User: The target is bifunctional adenosylcobalamin biosynthesis protein. Which site does this minibinder cover?

Target: MISRDLTFVLGGARSGKSVHAEHLANDSALPVTYIATARVADDAEFSARIAHHRERRPAHWALHEADVDLAGAVTQIDAPGHCILIDCLTLWLANLLCPPDGDGLPVDHYHTHFAAFEAALINARGKIIVVSNEIGLGVVPLGAETRLYVDELGRLNQRIAALSTQVTMMVAGLPLALKTAGGA

Starting binder: GSEEFDLMAAFFELFGFRLEAFEEDGRTKYRLSSEFGRLVVLDDEGDVEEFNQEAFDRLYEENGPNGDNIRNIFIVAVRLLRAYIRRVRR

Expert: The binder's third helix lies against target Phe46, Ile50, Leu91 and Tyr149. Its first helix sits by target Leu142, and a binder loop meets the target's Gly12 to Lys17 stretch. All structures and binding effects here are computer predictions, not laboratory measurements.

User: What does the mutation p.Val78Tyr do in the third helix?

Expert: Predicted binding is unchanged. Tyrosine keeps valine's contact with target Phe46 and reaches Ala41, so extra bulk seems tolerated but unrewarded. The starting design remains the incumbent.

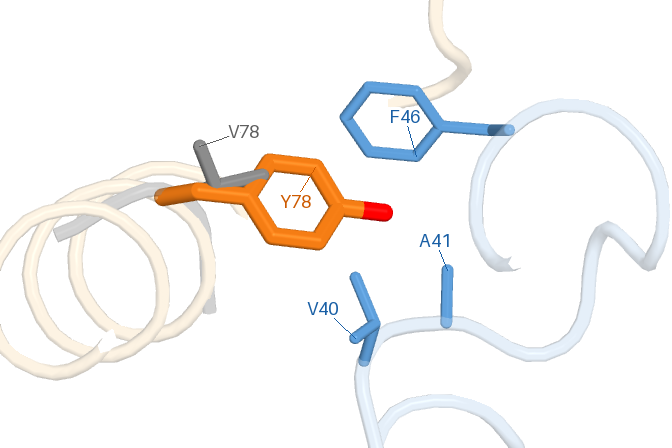
p.Val78Tyr near target Val40, Ala41 and Phe46, with the old side chain gray, the new orange and target residues blue. Each close-up shows one of several predicted models, with close polar atoms joined by dashes; the text counts only contacts that most of the models share.

User: And p.Asp68Ser, p.Ile73Val and p.Arg86Thr, in the same helix?

Expert: The modelled interaction gets much weaker. The shorter Val73 leaves target Ala13, Thr86 loses arginine's hydrogen bond to the target Pro100 backbone, and position 68 stays peripheral. The whole binder shifts, and no single mutation can be blamed.

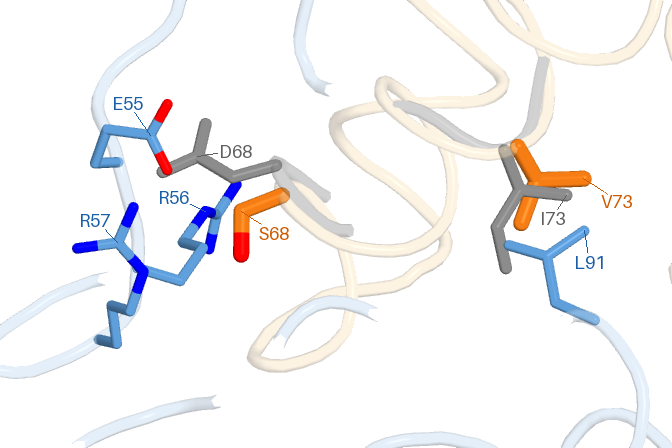
p.Asp68Ser and p.Ile73Val near target Arg56 and Leu91, with the old binder overlaid on the new pose.

User: What about p.Phe11Leu in the first helix, with p.Ile75Leu and p.Arg86Tyr in the third?

Expert: Predicted binding is sharply reduced. The binder moves again: position 11 trades target Thr146 and Val150 for Tyr149, position 75 leaves Leu91 for Asp43 and Phe46, and the bond to Pro100 disappears. Losing the aromatic ring may matter, but this trial cannot isolate it.

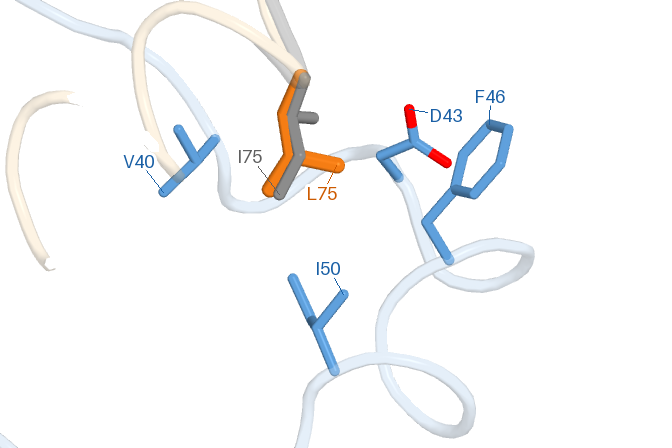
p.Ile75Leu near target Asp43, Phe46 and Ile50, with the old binder superimposed on the new pose.

User: How does p.Phe51Gln, on the fourth strand, fare?

Expert: It leaves predicted binding unchanged. Phenylalanine touches target Phe46, Arg49 and Ile50, whereas glutamine retains only Phe46, suggesting this ring is dispensable.

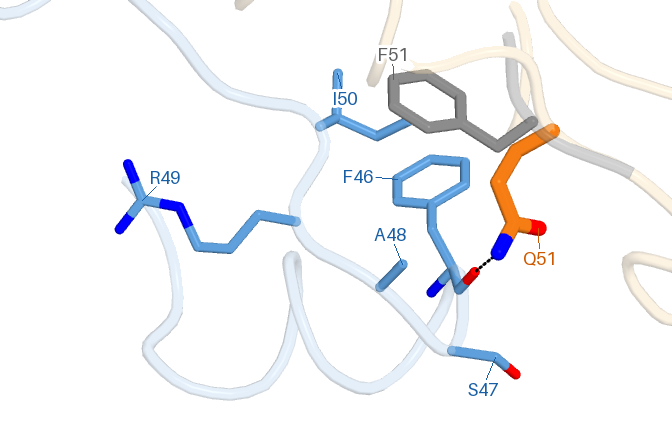
p.Phe51Gln beside target Phe46, Arg49 and Ile50.

User: What happens with p.Leu7Lys in the first helix?

Expert: The modelled interaction gets stronger, making this the incumbent. Leucine touches only target Leu142, while lysine also lies along Pro141 and Gly143. Binder Phe11 and Leu14 gain target Val140 too. With no salt bridge from the lysine, a better fit against this loop is the likelier explanation.

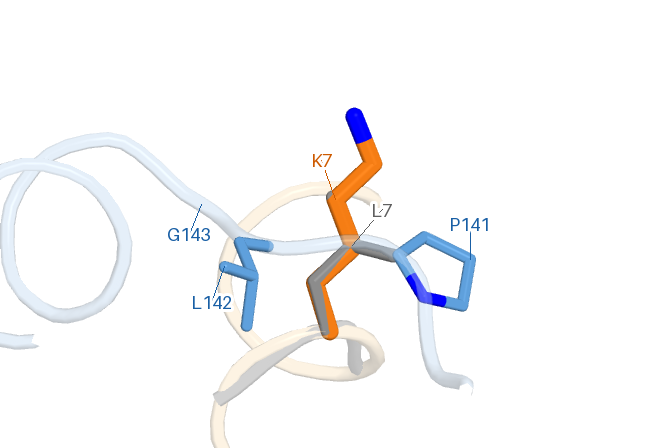
p.Leu7Lys beside target Pro141, Leu142 and Gly143.

User: And p.Ile70Tyr, early in the third helix?

Expert: Predicted binding stays about the same. Tyrosine keeps contact with target Ala13 and Arg14 and adds a hydrogen bond to Arg14. Binder Asn66 loses its bond to target Gly16, possibly offsetting that gain.

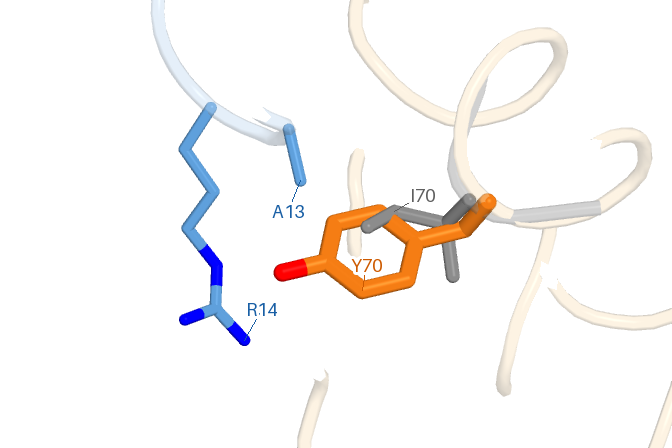
p.Ile70Tyr beside target Ala13 and Arg14.

User: What of p.Gly64Lys in the loop, plus p.Asn69Asp and p.Ile75Val in the third helix?

Expert: Together they leave predicted binding unchanged. Asp69 turns a hydrogen bond with target Lys17 into a salt bridge, but drops the bond to Asn133. The smaller Val75 keeps target Leu91 and loses Ile50, while Lys64 merely grazes target Glu55. Gains and losses may cancel.

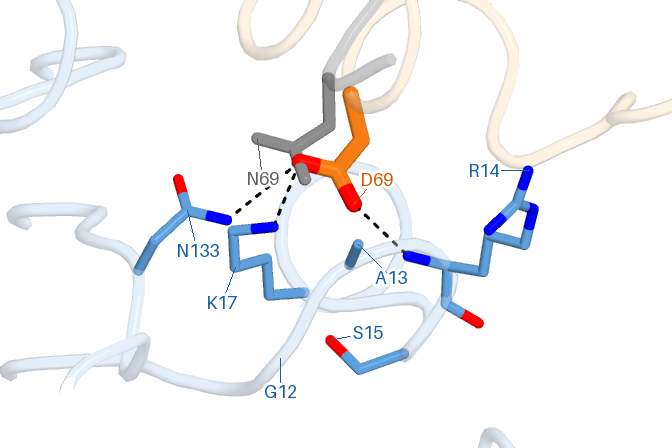
p.Asn69Asp among target Arg14, Lys17 and Asn133.

User: What does p.Asn69Phe do?

Expert: It makes the modelled interaction far weaker. Asparagine hydrogen-bonds to target Lys17, Asn133 and the Ala13 backbone. Phenylalanine touches the same residues but cannot supply those bonds, probably leaving polar groups covered without partners.

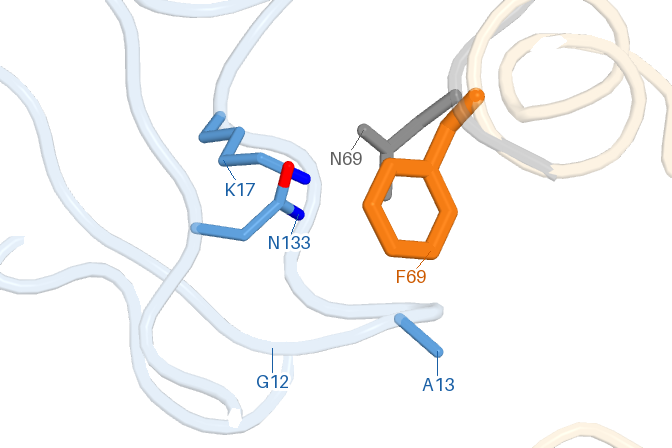
p.Asn69Phe among target Gly12, Ala13, Lys17 and Asn133.

User: How about p.Arg18Ser on the first strand, with p.Asn66Asp in the loop?

Expert: Predicted binding is improved, and both join the incumbent. Position 18 has no lasting target contact either way. Asp66 still rests on target Arg14 and bonds to the Gly16 backbone, though its bond to the Arg14 backbone goes. These contacts don't explain the gain. Both mutations make the binder more negative, which may suit this basic stretch.

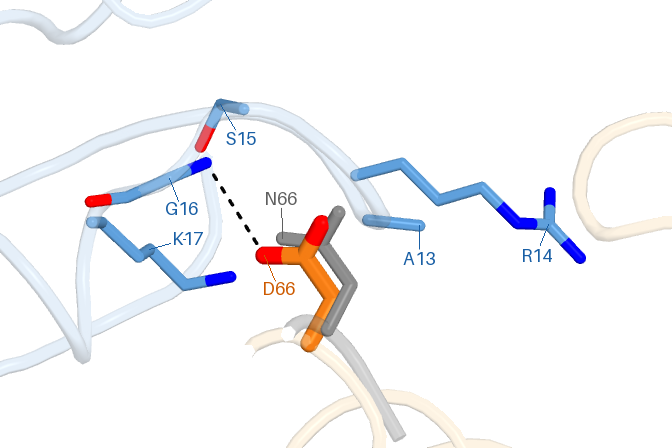
p.Asn66Asp beside target Arg14, Gly16 and Lys17.

User: And p.Ala10Leu in the first helix, with p.Asp66Leu and p.Ile73Ser?

Expert: Here predicted binding is greatly reduced. Leu66 cannot keep the hydrogen bond to target Gly16, Ser73 only brushes target Ala13, and binder positions 10, 11 and 14 all lose target Val140. Any of these losses could contribute.

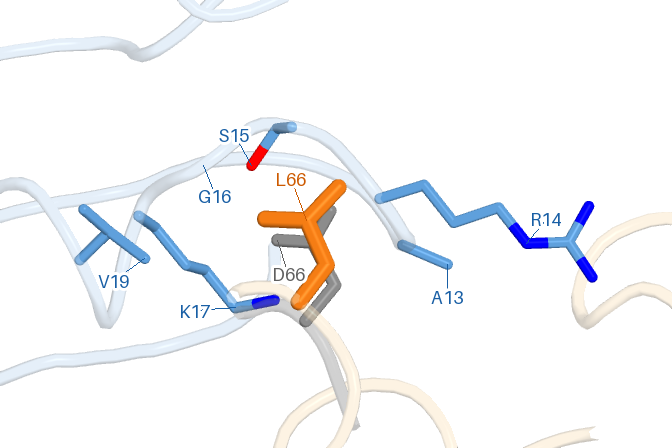
p.Asp66Leu near target Arg14, Gly16 and Val19.

User: What about p.Ile73Leu with p.Ile75Leu?

Expert: Predicted binding is essentially unchanged. Leu73 keeps target Ala13, and Leu75 keeps Phe46, Ile50 and Leu91, as might be expected from swapping hydrophobic isomers.

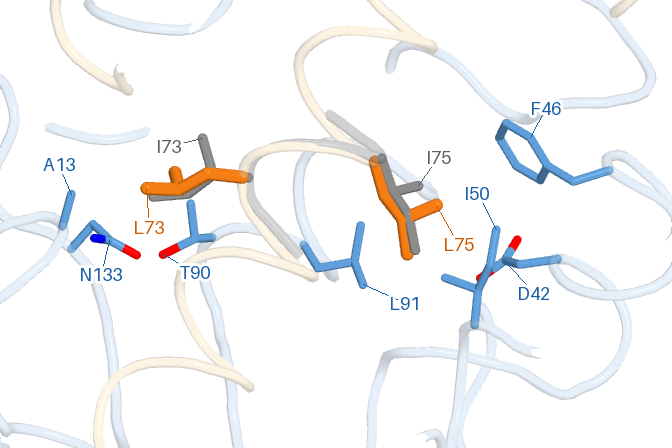
p.Ile73Leu and p.Ile75Leu near target Ala13, Phe46, Ile50 and Leu91.

User: And p.Ile75Leu alone?

Expert: The modelled interaction gets weaker. Leucine now loses target Ile50, and binder Arg71 loses its bond to that residue's backbone. Since the pair is tolerated, leucine's fit here seems to depend on its surroundings.

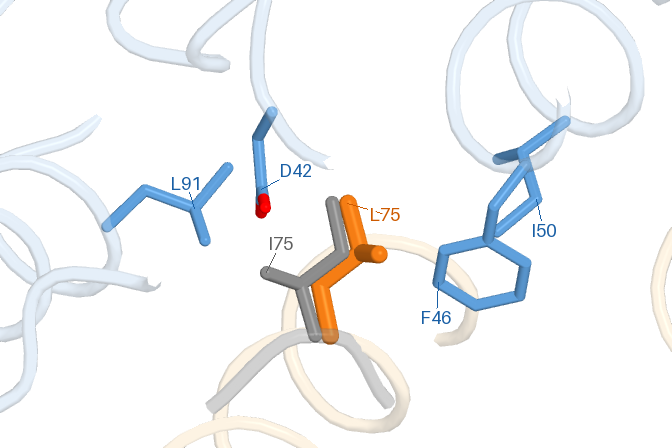
p.Ile75Leu near target Phe46, Ile50 and Leu91.

User: What does p.Lys7Leu do?

Expert: Predicted binding is reduced, so lysine stays. Restoring leucine gives up target Pro141 and Gly143, and neighbouring binder residues lose target Val140. This mirrors the earlier trial and supports the idea that lysine helps seat the helix.

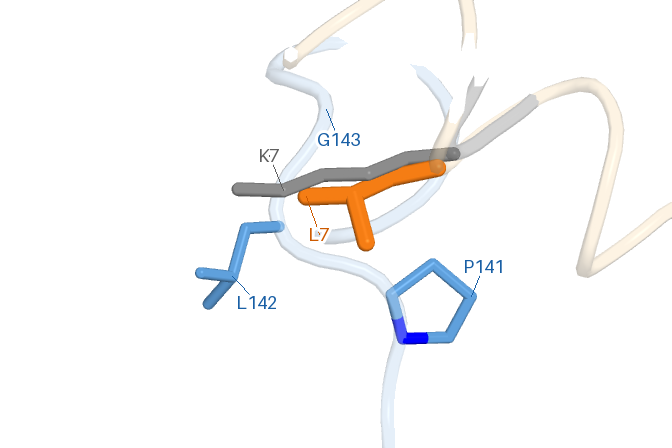
p.Lys7Leu beside target Pro141, Leu142 and Gly143.

User: How do p.Leu14Gln in the first helix, p.Asn69Asp and p.Ile73Leu fare together?

Expert: The modelled interaction gets stronger, and all three enter the incumbent. Gln14 trades target Val140 for Gly138 and Val139, hydrogen-bonding to the latter's backbone. Asp69 forms a salt bridge with target Lys17 and bonds to Asn133 and the Arg14 backbone, while Leu73 keeps Ala13. Binder Lys7 now touches only target Leu142. The new polar pairings plausibly help, but none of these mutations appears alone.

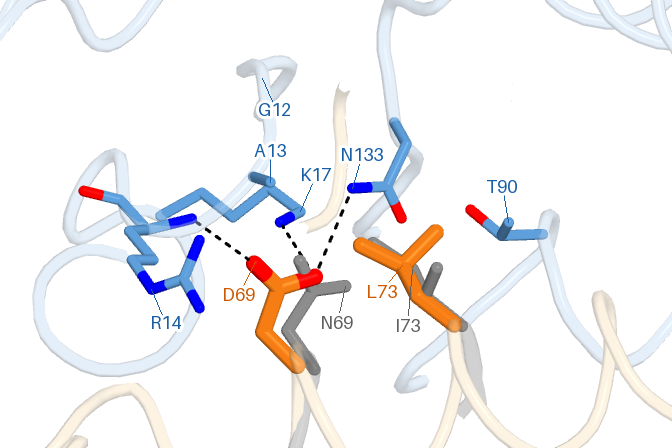
p.Asn69Asp and p.Ile73Leu near target Ala13, Arg14, Lys17 and Asn133.

User: And p.Phe56Trp in the second helix, with p.Ile75Gly?

Expert: The pair reduces predicted binding. Tryptophan keeps phenylalanine's contact with target Ile50, but glycine abandons Phe46 and Ile50 and scarcely reaches Leu91. Glycine also tends to destabilize helices, making it the likelier, though unproven, cause.

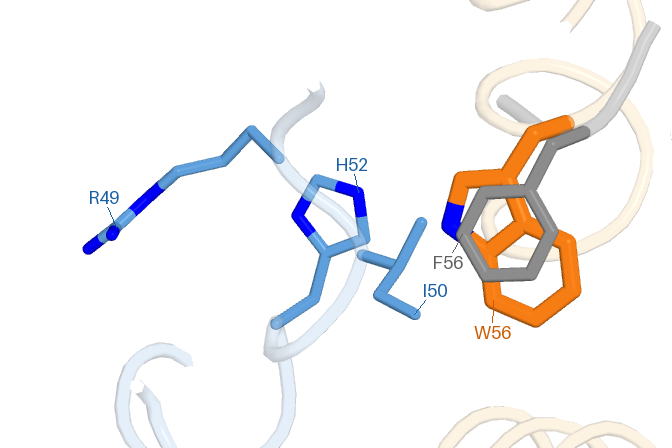
p.Phe56Trp near target Arg49, Ile50 and His52.

User: Which design is best overall?

Expert: The incumbent, carrying p.Leu7Lys, p.Leu14Gln, p.Arg18Ser, p.Asn66Asp, p.Asn69Asp and p.Ile73Leu. Its predicted binding is greatly improved over the start, and its interface is modelled with confidence.

Final binder: GSEEFDKMAAFFEQFGFSLEAFEEDGRTKYRLSSEFGRLVVLDDEGDVEEFNQEAFDRLYEENGPDGDDIRNLFIVAVRLLRAYIRRVRR

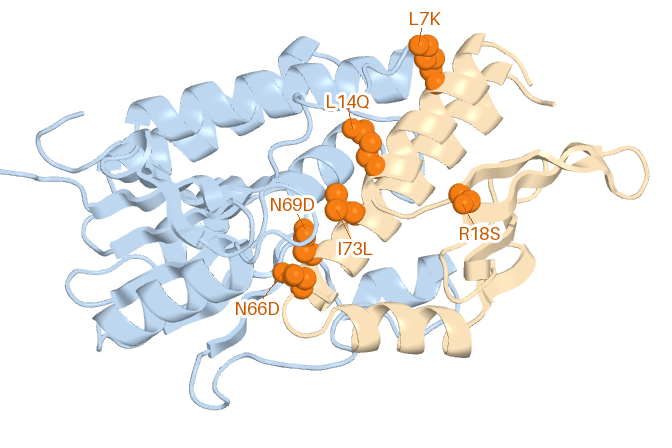
The final complex, with the target pale blue, the binder pale orange and side chains that differ from the start as orange spheres.

User: What does this target want from a binder?

Expert: The predictions favor small hydrogen-bonding side chains at binder positions 66 and 69, facing the target's Arg14 to Lys17 stretch. The best design has aspartate at both. They also favor a hydrophobic third helix, with isoleucine at 75 against target Phe46, Ile50 and Leu91, and leucine or isoleucine at 73 against Ala13.

Along the target's Gly138 to Gly143 loop, lysine is preferred to leucine at binder position 7, and glutamine at 14 offers a backbone hydrogen bond. Binder Phe11 covers target Ile135, Thr146 and Val150, while binder Arg79, Arg82 and Arg87 pair with target Asp42, Glu45 and Glu145, although their individual contributions are untested.

Binder positions 51, 70 and 78 tolerate the substitutions tried. The clearest things to avoid are phenylalanine at 69 and leucine alone at 75. Combinations that put leucine at 66, shrink 73, replace Phe11 or Arg86, or place glycine at 75 are also disfavored by the predictions.